Scientist: The starting design is a 64-residue minibinder against the bacterial transcription termination/antitermination protein NusG.

Target sequence: MAWYVIHTFTGHENKVKASIERRAVAQGIASKVHRVLVLTEEEMTGTRSGKKQIRRHKVYPGYIFLEMDLDDETRFLIRNTPGVTGFVGPDKQPVPLKADEVRTILEQVEGPEHPVKLLWNTGDVVRVTNGPFADFQGTIEEVNAAKEQVRVLISLFGRDTPVTLGFGDIEKIT

Starting binder sequence: PSLFERFRRENPGLYDNLERIARRNPARRSGEDPIFFRLVRMELRAFDPTFTDEDVRAFIRQFQ

Predicted complex (target, then binder):
């Protein structure tokens, strides 16, 4: 069992993934095709008005990563799946990925959540974009990444008042 | 012609796809994407097994 890379028509990656999976079951070799991966990442595209939006897009269009047992049956399955243009390798022969390369791939898929492009740190000056404190400015006192929350010190009536806010309710001032 | 020009001439669709992938993320162009580095190495060495890791880095840098 090893990891392999195949080319597809750009834009057809999810269709090809589903087709490989269905055809493996239909041919009775699903136990040999362990994973079919289309690598995606999440990108936080929220506006500074506080609307948090997360979109997914393909990191490597036209590429699928396969964990499978390589034999005549699985090679034939892959080569004859519509939308597959070939294996990555010399003379279109499959080349297995090395262990450190596999670890890197698995960390992107099975490791920590994909990083959010906006990073919040203690001491950052932010503007509140939503809720009863909208348009106030404050300083981040504490970041709780697990809950996606920050505690922001907002100046009210001459006193710093801590307010707990979500990542989508603030924007950096720099 | 250089090895890079030969690769591009013989693999224009693949070259264009690698360029698009590289241009979407600065980390890929700066060599800070190990998966992209590995993909490019696999493609280049499939074309010509004498490509070194230094050649792969030079190939990637041309997209900066």
């Amino acid at each position: 069992m090893a990891w392999y890379v195949i080319h597809t028509f750009t834009g057809h990656e999810n269709k090809v993934k589903a087709s490989i999976e269905r055809r493996a079951v239909a041919q009775g070799i699903a136990s040999k095709v362990h994973r079919v991966l289309v690598l995606t990442e999440e990108e936080m595209t929220g506006t500074r008005s506080g609307k948090k939006q997360i979109r997914r897009h393909k990191v490597y269009p036209g590429y699928i990563f396969l964990e499978m047992d390589l034999d005549d049956e699985t090679r034939f399955l892959i080569r004859n799946t519509p939308g597959v243009t070939g294996f990555v390798g010399p003379d279109k022969q499959p080349v297995p990925l090395k262990a450190d390369e596999v670890r890197t791939i698995l960390e992107q898929v099975e490791g920590p959540e994909h990083p959010v492009k906006l990073l919040w740190n203690t001491g950052d000056v932010v503007r509140v974009t939503n809720g009863p404190f909208a348009d106030f400015q404050g300083t981040i006192e504490e970041v709780n990444a697990a809950k996606e929350q920050v505690r922001v010190l907002i100046s009210l009536f001459g006193r710093d008042t801590p307010v707990t806010l979500g990542f989508g309710d603030i924007e950096k001032i720099t | 012609p250089s090895l890079f020009e030969r690769f591009r001439r013989e693999n224009p669709g693949l070259y264009d796809n690698l360029e698009r992938i590289a241009r979407r993320n600065p980390a890929r162009r700066s060599g800070e994407d190990p998966i992209f580095f590995r993909l490019v190495r696999m493609e280049l060495r499939a074309f010509d097994p004498t490509f070194t890791d230094e050649d792969v880095r030079a190939f990637i840098r041309q997209f900066q």

How does the binder sit?

Colleague: All the structures and binding outcomes here are computed estimates, and none has been measured. The binder's fourth helix lays I35, F36, L39 and M42 across a largely hydrophobic target surface that includes V5, Y60, Y63, F65 and V88. On that helix, E43 hydrogen-bonds to target H7 and Y63, while R38 and R41 form salt bridges with target E101. The second helix brings N17, L18 and I21 against the target's stretch from Y60 to Y63.

Scientist: What does a first round of I35→V + L39→F + M42→I do to this binder?

Colleague: It is predicted to be deleterious, so the starting design remains the running best. Binder V35 trades target I105 and Q108 for F65 and E101, and binder I42 trades target V5 and L97 for G89. F39 keeps the leucine's partners. The reshaped hydrophobic face may fit less well, but no single change can be blamed.

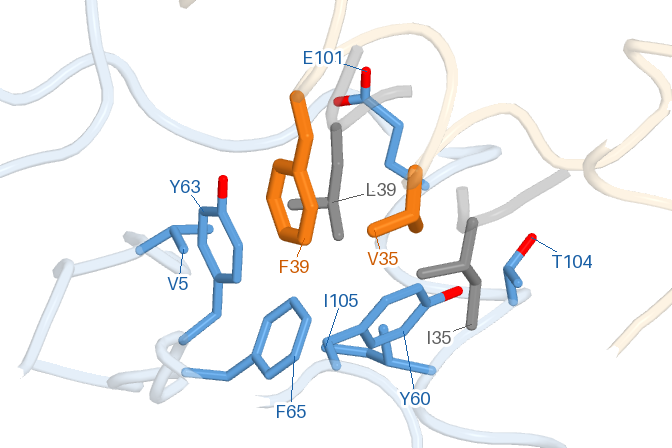
I35→V and L39→F are shown with old side chains in gray, new ones in orange, and target residues including Y60, Y63, F65 and T104 in blue. The close-ups each come from a single predicted structure, whose polar contacts are dashed; a bond that most other predictions lack is treated as absent in the text.

Scientist: How about L14→Y + I21→Y + R41→N?

Colleague: That is computed to be strongly unfavorable. Originally, binder L14 grazes target H7 and Y63, I21 rests on target Y60, P61 and Y63, and R41 pairs with target E101. The variant cannot be placed reliably on the target, so there are no new contacts to explain the result.

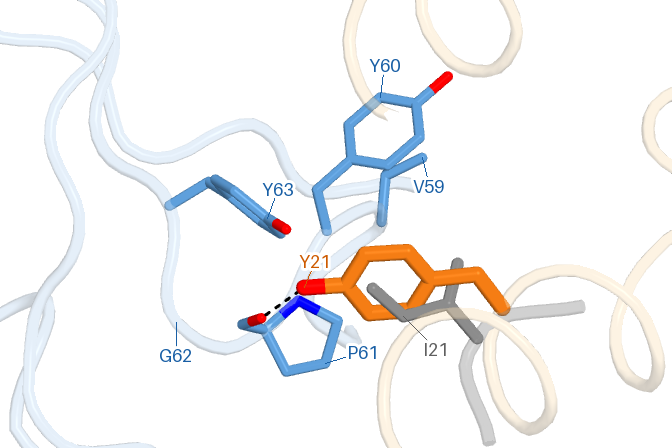
I21→Y is shown with target V59, Y60, P61, G62 and Y63.

Scientist: And E43→D, on the fourth helix?

Colleague: This change is predicted to be beneficial and enters the running best. Aspartate keeps the hydrogen bonds to target H7 and Y63 and still lies against the Y63 ring, although binder R41 loses its salt bridge. Being one methylene shorter, aspartate may hold the same acidic group in place with less flexibility to give up.

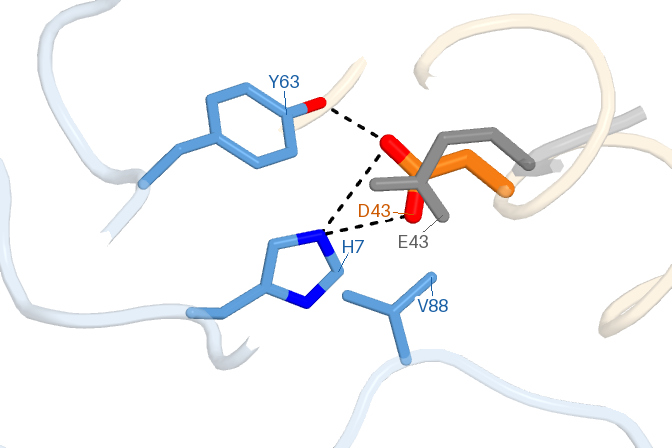
E43→D is shown beside target H7, Y63 and V88.

Scientist: Building on that, what about I21→V + R24→L + D43→N?

Colleague: The set is predicted to be highly deleterious. Binder V21 retains target Y60 but lets go of P61 and Y63, and binder position 24 moves from target H57 to P61. The uncharged N43 hydrogen-bonds to target Y63 but no longer to H7. Both lost packing and lost polar pairing could contribute.

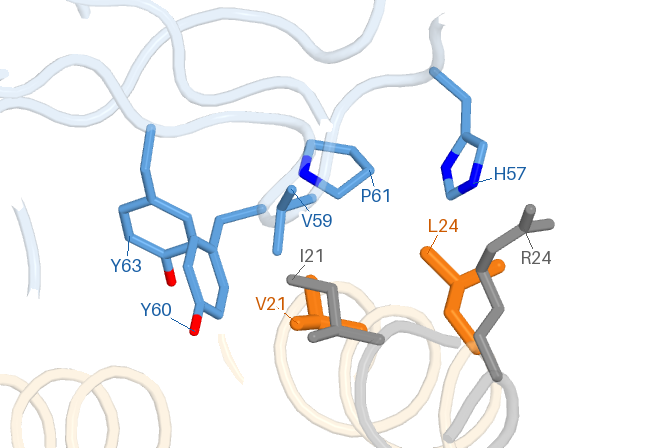
I21→V and R24→L are shown with target H57, V59, Y60, P61 and Y63.

Scientist: What comes of L39→W + M42→V + D43→S?

Colleague: Together they are computed to be very unfavorable. They replace binder residues that engage target V5, H7, Y60, Y63, F65, V88 and L97, and no dependable bound arrangement emerges. Altering size and polarity along so much of the helix plausibly spoils its fit.

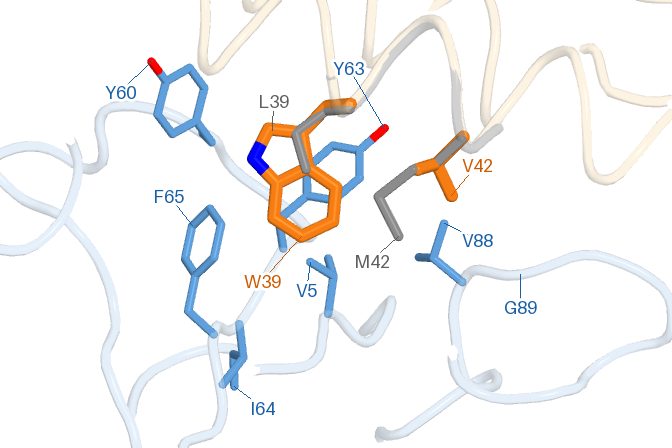
L39→W and M42→V, laid onto the earlier design's pose, are shown with target residues including V5, Y63, F65 and V88.

Scientist: What if the only change is L39→I?

Colleague: It is predicted to be deleterious. Binder I39 still meets target Y60, Y63 and F65 but no longer reaches V5. Isoleucine matches leucine in size while branching closer to the backbone, which suggests that shape matters in this pocket.

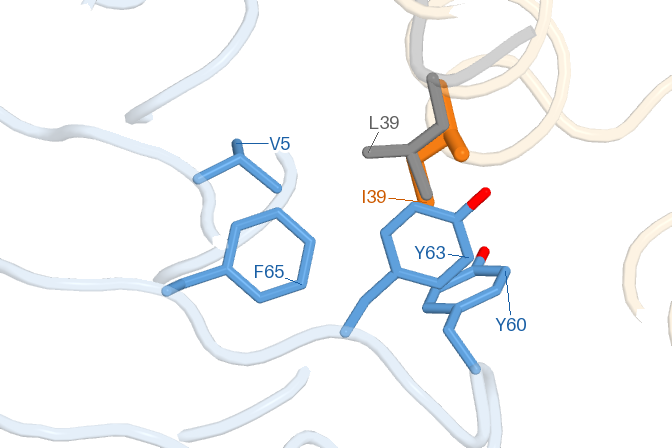
L39→I is shown among target V5, Y60, Y63 and F65.

Scientist: And L39→F by itself?

Colleague: That one is computed to be strongly unfavorable. The ring touches the same target residues as leucine, but binder L18 and D43 both stop packing against target Y63. The extra bulk may disturb its neighbors' fit even while its own contacts survive.

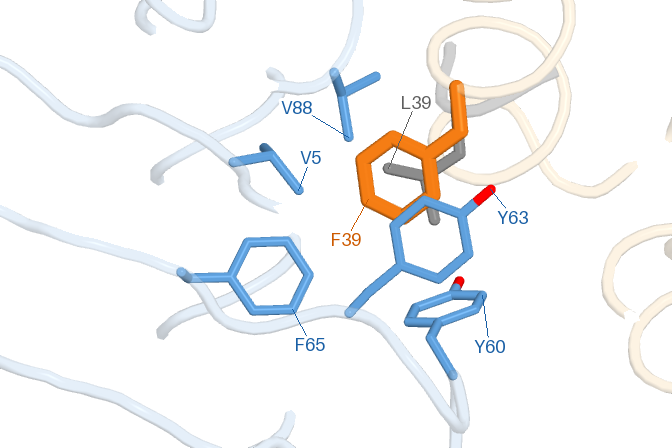
L39→F is shown among target V5, Y60, Y63, F65 and V88.

Scientist: How does F36→L fare, a turn earlier in the helix?

Colleague: It is predicted to be neutral, and the running best keeps F36. Leucine only brushes target Y60, where phenylalanine rests against it. Meanwhile binder R28 gains a salt bridge to target E41, and binder P34 meets target T104. These may compensate, or the ring may simply contribute little.

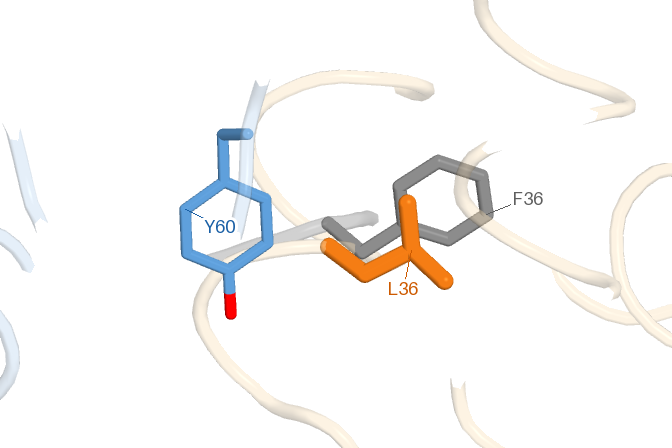
F36→L is shown next to target Y60.

Scientist: What does L39→V do?

Colleague: Valine is predicted to be highly deleterious. It holds target Y63 and F65 but loses V5 and Y60, and a restored salt bridge from binder R41 to target E101 does not rescue it. Valine seems too short to span a pocket that leucine fills.

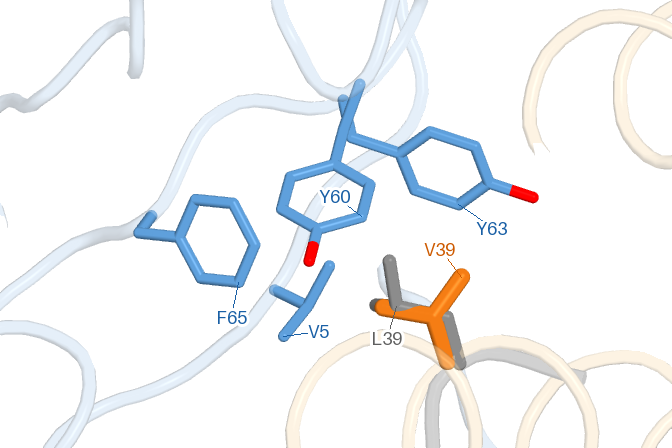
L39→V is shown with target V5, Y60, Y63 and F65.

Scientist: On the second helix, what about N17→E + I21→Y + R24→E?

Colleague: This round is computed to be unfavorable by a wide margin. Binder position 17 swaps its hydrogen bond to the target's P61 backbone for one to T10. Binder Y21 leaves target Y60 and picks up G62, while E24 loses target H57. Binder L39 also parts from target Y60, so the disturbance appears to spread to the fourth helix.

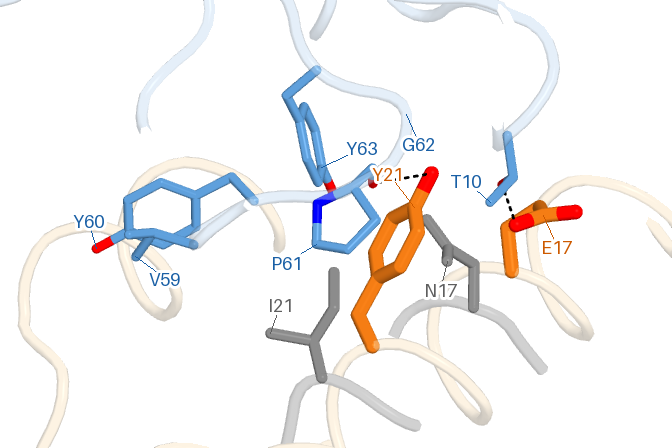
I21→Y and N17→E are shown with target residues including T10, Y60, P61 and Y63.

Scientist: And D43→A?

Colleague: Alanine is predicted to be deleterious, so D43 stays. The hydrogen bonds to target H7 and Y63 vanish, leaving the position without a lasting contact, and binder L39 shifts from target V5 to V88. This polar spot apparently needs a partner that a methyl group cannot supply.

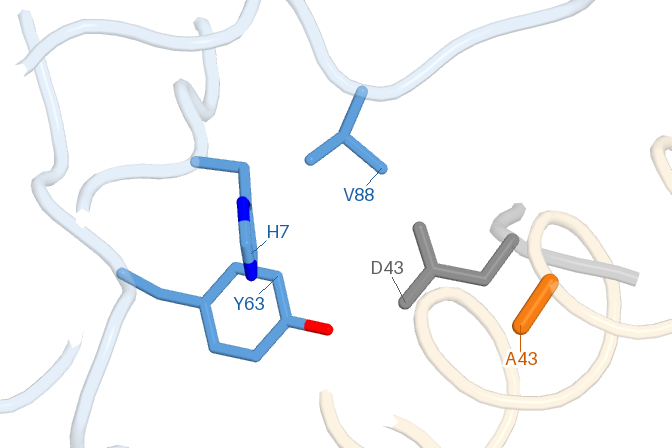
D43→A is shown beside target H7, Y63 and V88.

Scientist: What happens with R38→I, also on the fourth helix?

Colleague: It is computed to be favorable and is carried forward. Arginine pairs with target E101 but also sits near the positive charge of target K98. Isoleucine lies against target E101 and T104, and binder R41 takes over the salt bridge, moving away from K98 too. The likely gain is less repulsion with added packing.

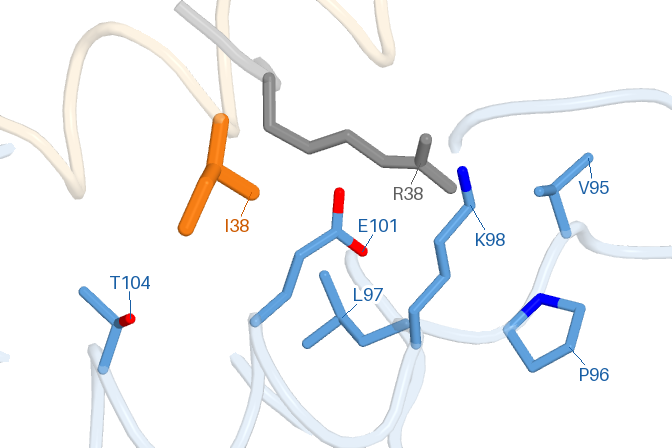
R38→I is shown with target residues including K98, E101 and T104.

Scientist: From there, how does L18→V + I35→W + F36→W turn out?

Colleague: The combination is predicted to be strongly deleterious. Binder W35 adds packing with target F65 and T104, plus hydrogen bonds to Q108 and the T104 backbone. Binder W36 stays on target Y60, while V18 nearly loses target Y63. These contacts do not readily explain so large a drop, though the tryptophans may crowd the interface.

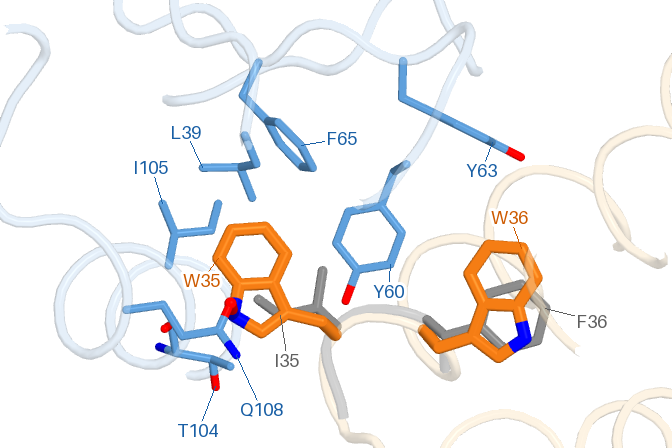
I35→W and F36→W are shown with target residues including Y60, F65, T104 and Q108.

Scientist: What about E10→R, on the first helix?

Colleague: The charge reversal is predicted to be neutral and is not kept. Neither side chain makes a persistent contact with the target, which probably explains the indifference.

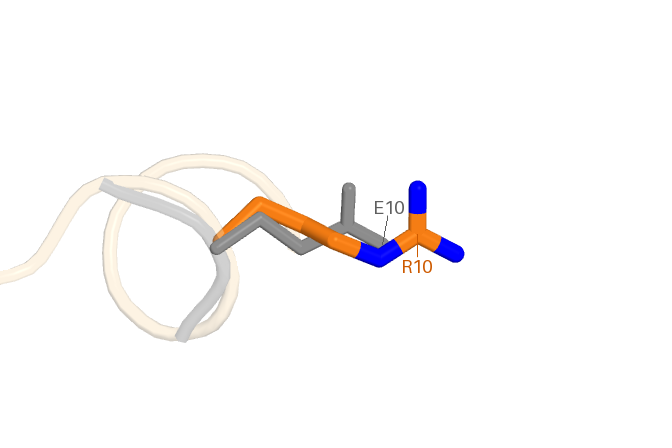
E10→R is shown with no target residue near enough to draw.

Scientist: And L3→P + R28→Y + I60→L, on the binder's first, third and fifth helices?

Colleague: This set is computed to be favorable, and all of it joins the running best. Binder R28's hydrogen bond to the target's V59 backbone gives way to Y28 lying against target Y60. Binder R24 gains a hydrogen bond to the target's K58 backbone, and binder A46 meets target P90. Positions 3 and 60 of the binder have no stable target contact before or after. The aromatic pairing is a plausible cause, but it is not tested alone.

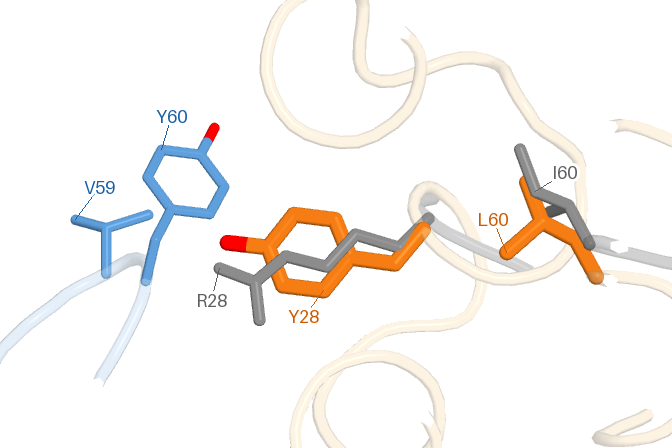
R28→Y and I60→L are shown with target V59 and Y60.

Scientist: What does D43→E do in this new setting?

Colleague: Returning to glutamate is predicted to be deleterious. It keeps the hydrogen bonds to target H7 and Y63 and adds contact with V88, but binder L14 loses target H7, and binder A46 loses target G89 and P90. The longer side chain may hold the nearby surfaces apart, consistent with the earlier preference for aspartate.

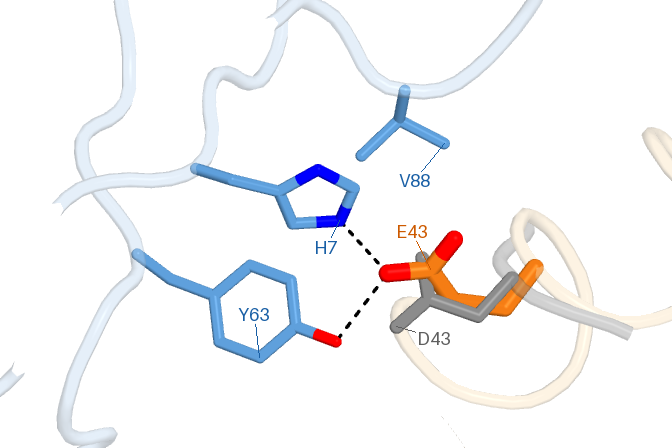
D43→E is shown beside target H7, Y63 and V88.

Scientist: How about D33→Q, in the loop before the fourth helix?

Colleague: It is computed to be about neutral, so D33 remains. The hydrogen bond to target Y60 disappears, as does binder I21's contact with target Y63. That hydrogen bond seems to add little, perhaps because water can substitute for it.

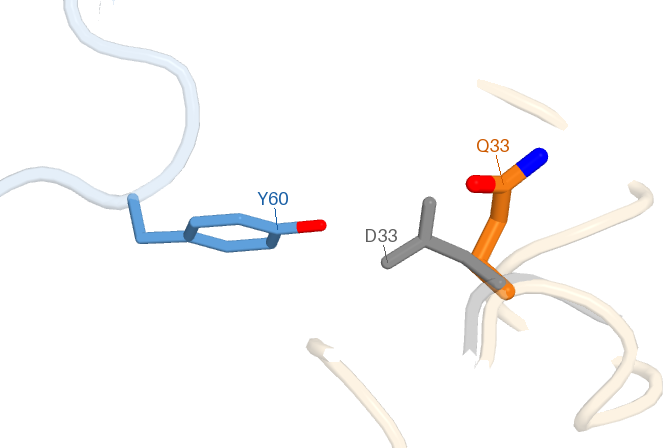
D33→Q is shown next to target Y60.

Scientist: And I38→Y?

Colleague: Tyrosine is computed to be unfavorable. It keeps target E101 but exchanges T104 for L97, while binder M42 loses target V5 and L97. The large ring may intrude on space that the methionine otherwise uses.

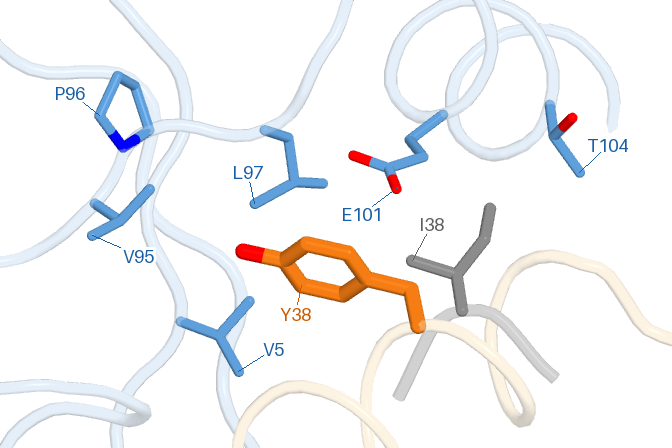
I38→Y is shown with target residues including V5, L97, E101 and T104.

Scientist: Which design comes out best overall?

Colleague: The one carrying L3→P + R28→Y + R38→I + E43→D + I60→L. It is predicted to bind far better than the starting design, and its interface is modelled with confidence.

Final binder sequence: PSPFERFRRENPGLYDNLERIARRNPAYRSGEDPIFFILVRMDLRAFDPTFTDEDVRAFLRQFQ

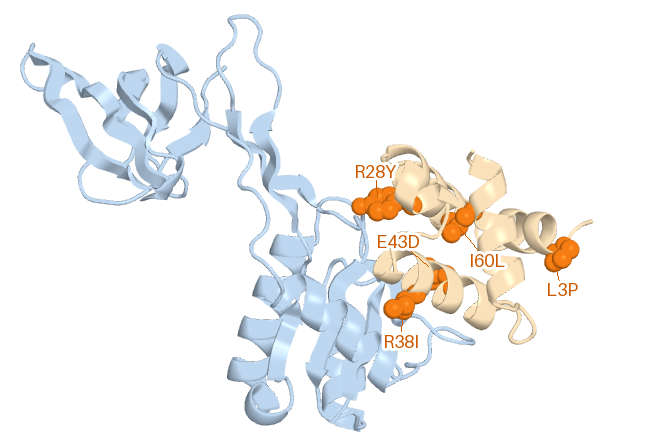
The whole final complex is shown with the target in pale blue, the binder in pale orange, and side chains that differ from the start as orange spheres.

Scientist: So what does this target want from a binder?

Colleague: The predictions favor a closely fitted hydrophobic face over target V5, Y60, Y63 and F65, centered on leucine at binder position 39, where isoleucine, valine and phenylalanine all do worse. At binder position 43 they favor a short acid, aspartate, facing target H7 and Y63. At position 38 they favor a compact nonpolar side chain, isoleucine, leaving binder R41 to pair with target E101.

Around that core, the best design has aliphatic L18, I21 and I35, flexible M42 and aromatic Y28, with N17 and R24 hydrogen-bonding to the target's backbone. Those preferences are less certain, because the positions change only in groups. Binder positions 10, 33 and 36 each tolerate the single change tried.

The predictions argue against adding bulky rings along the fourth helix, shortening the side chain at 39, removing the acid at 43, and probably placing positive charge at 38, near target K98. They favor side chains that fill their own site while leaving their neighbors' packing intact.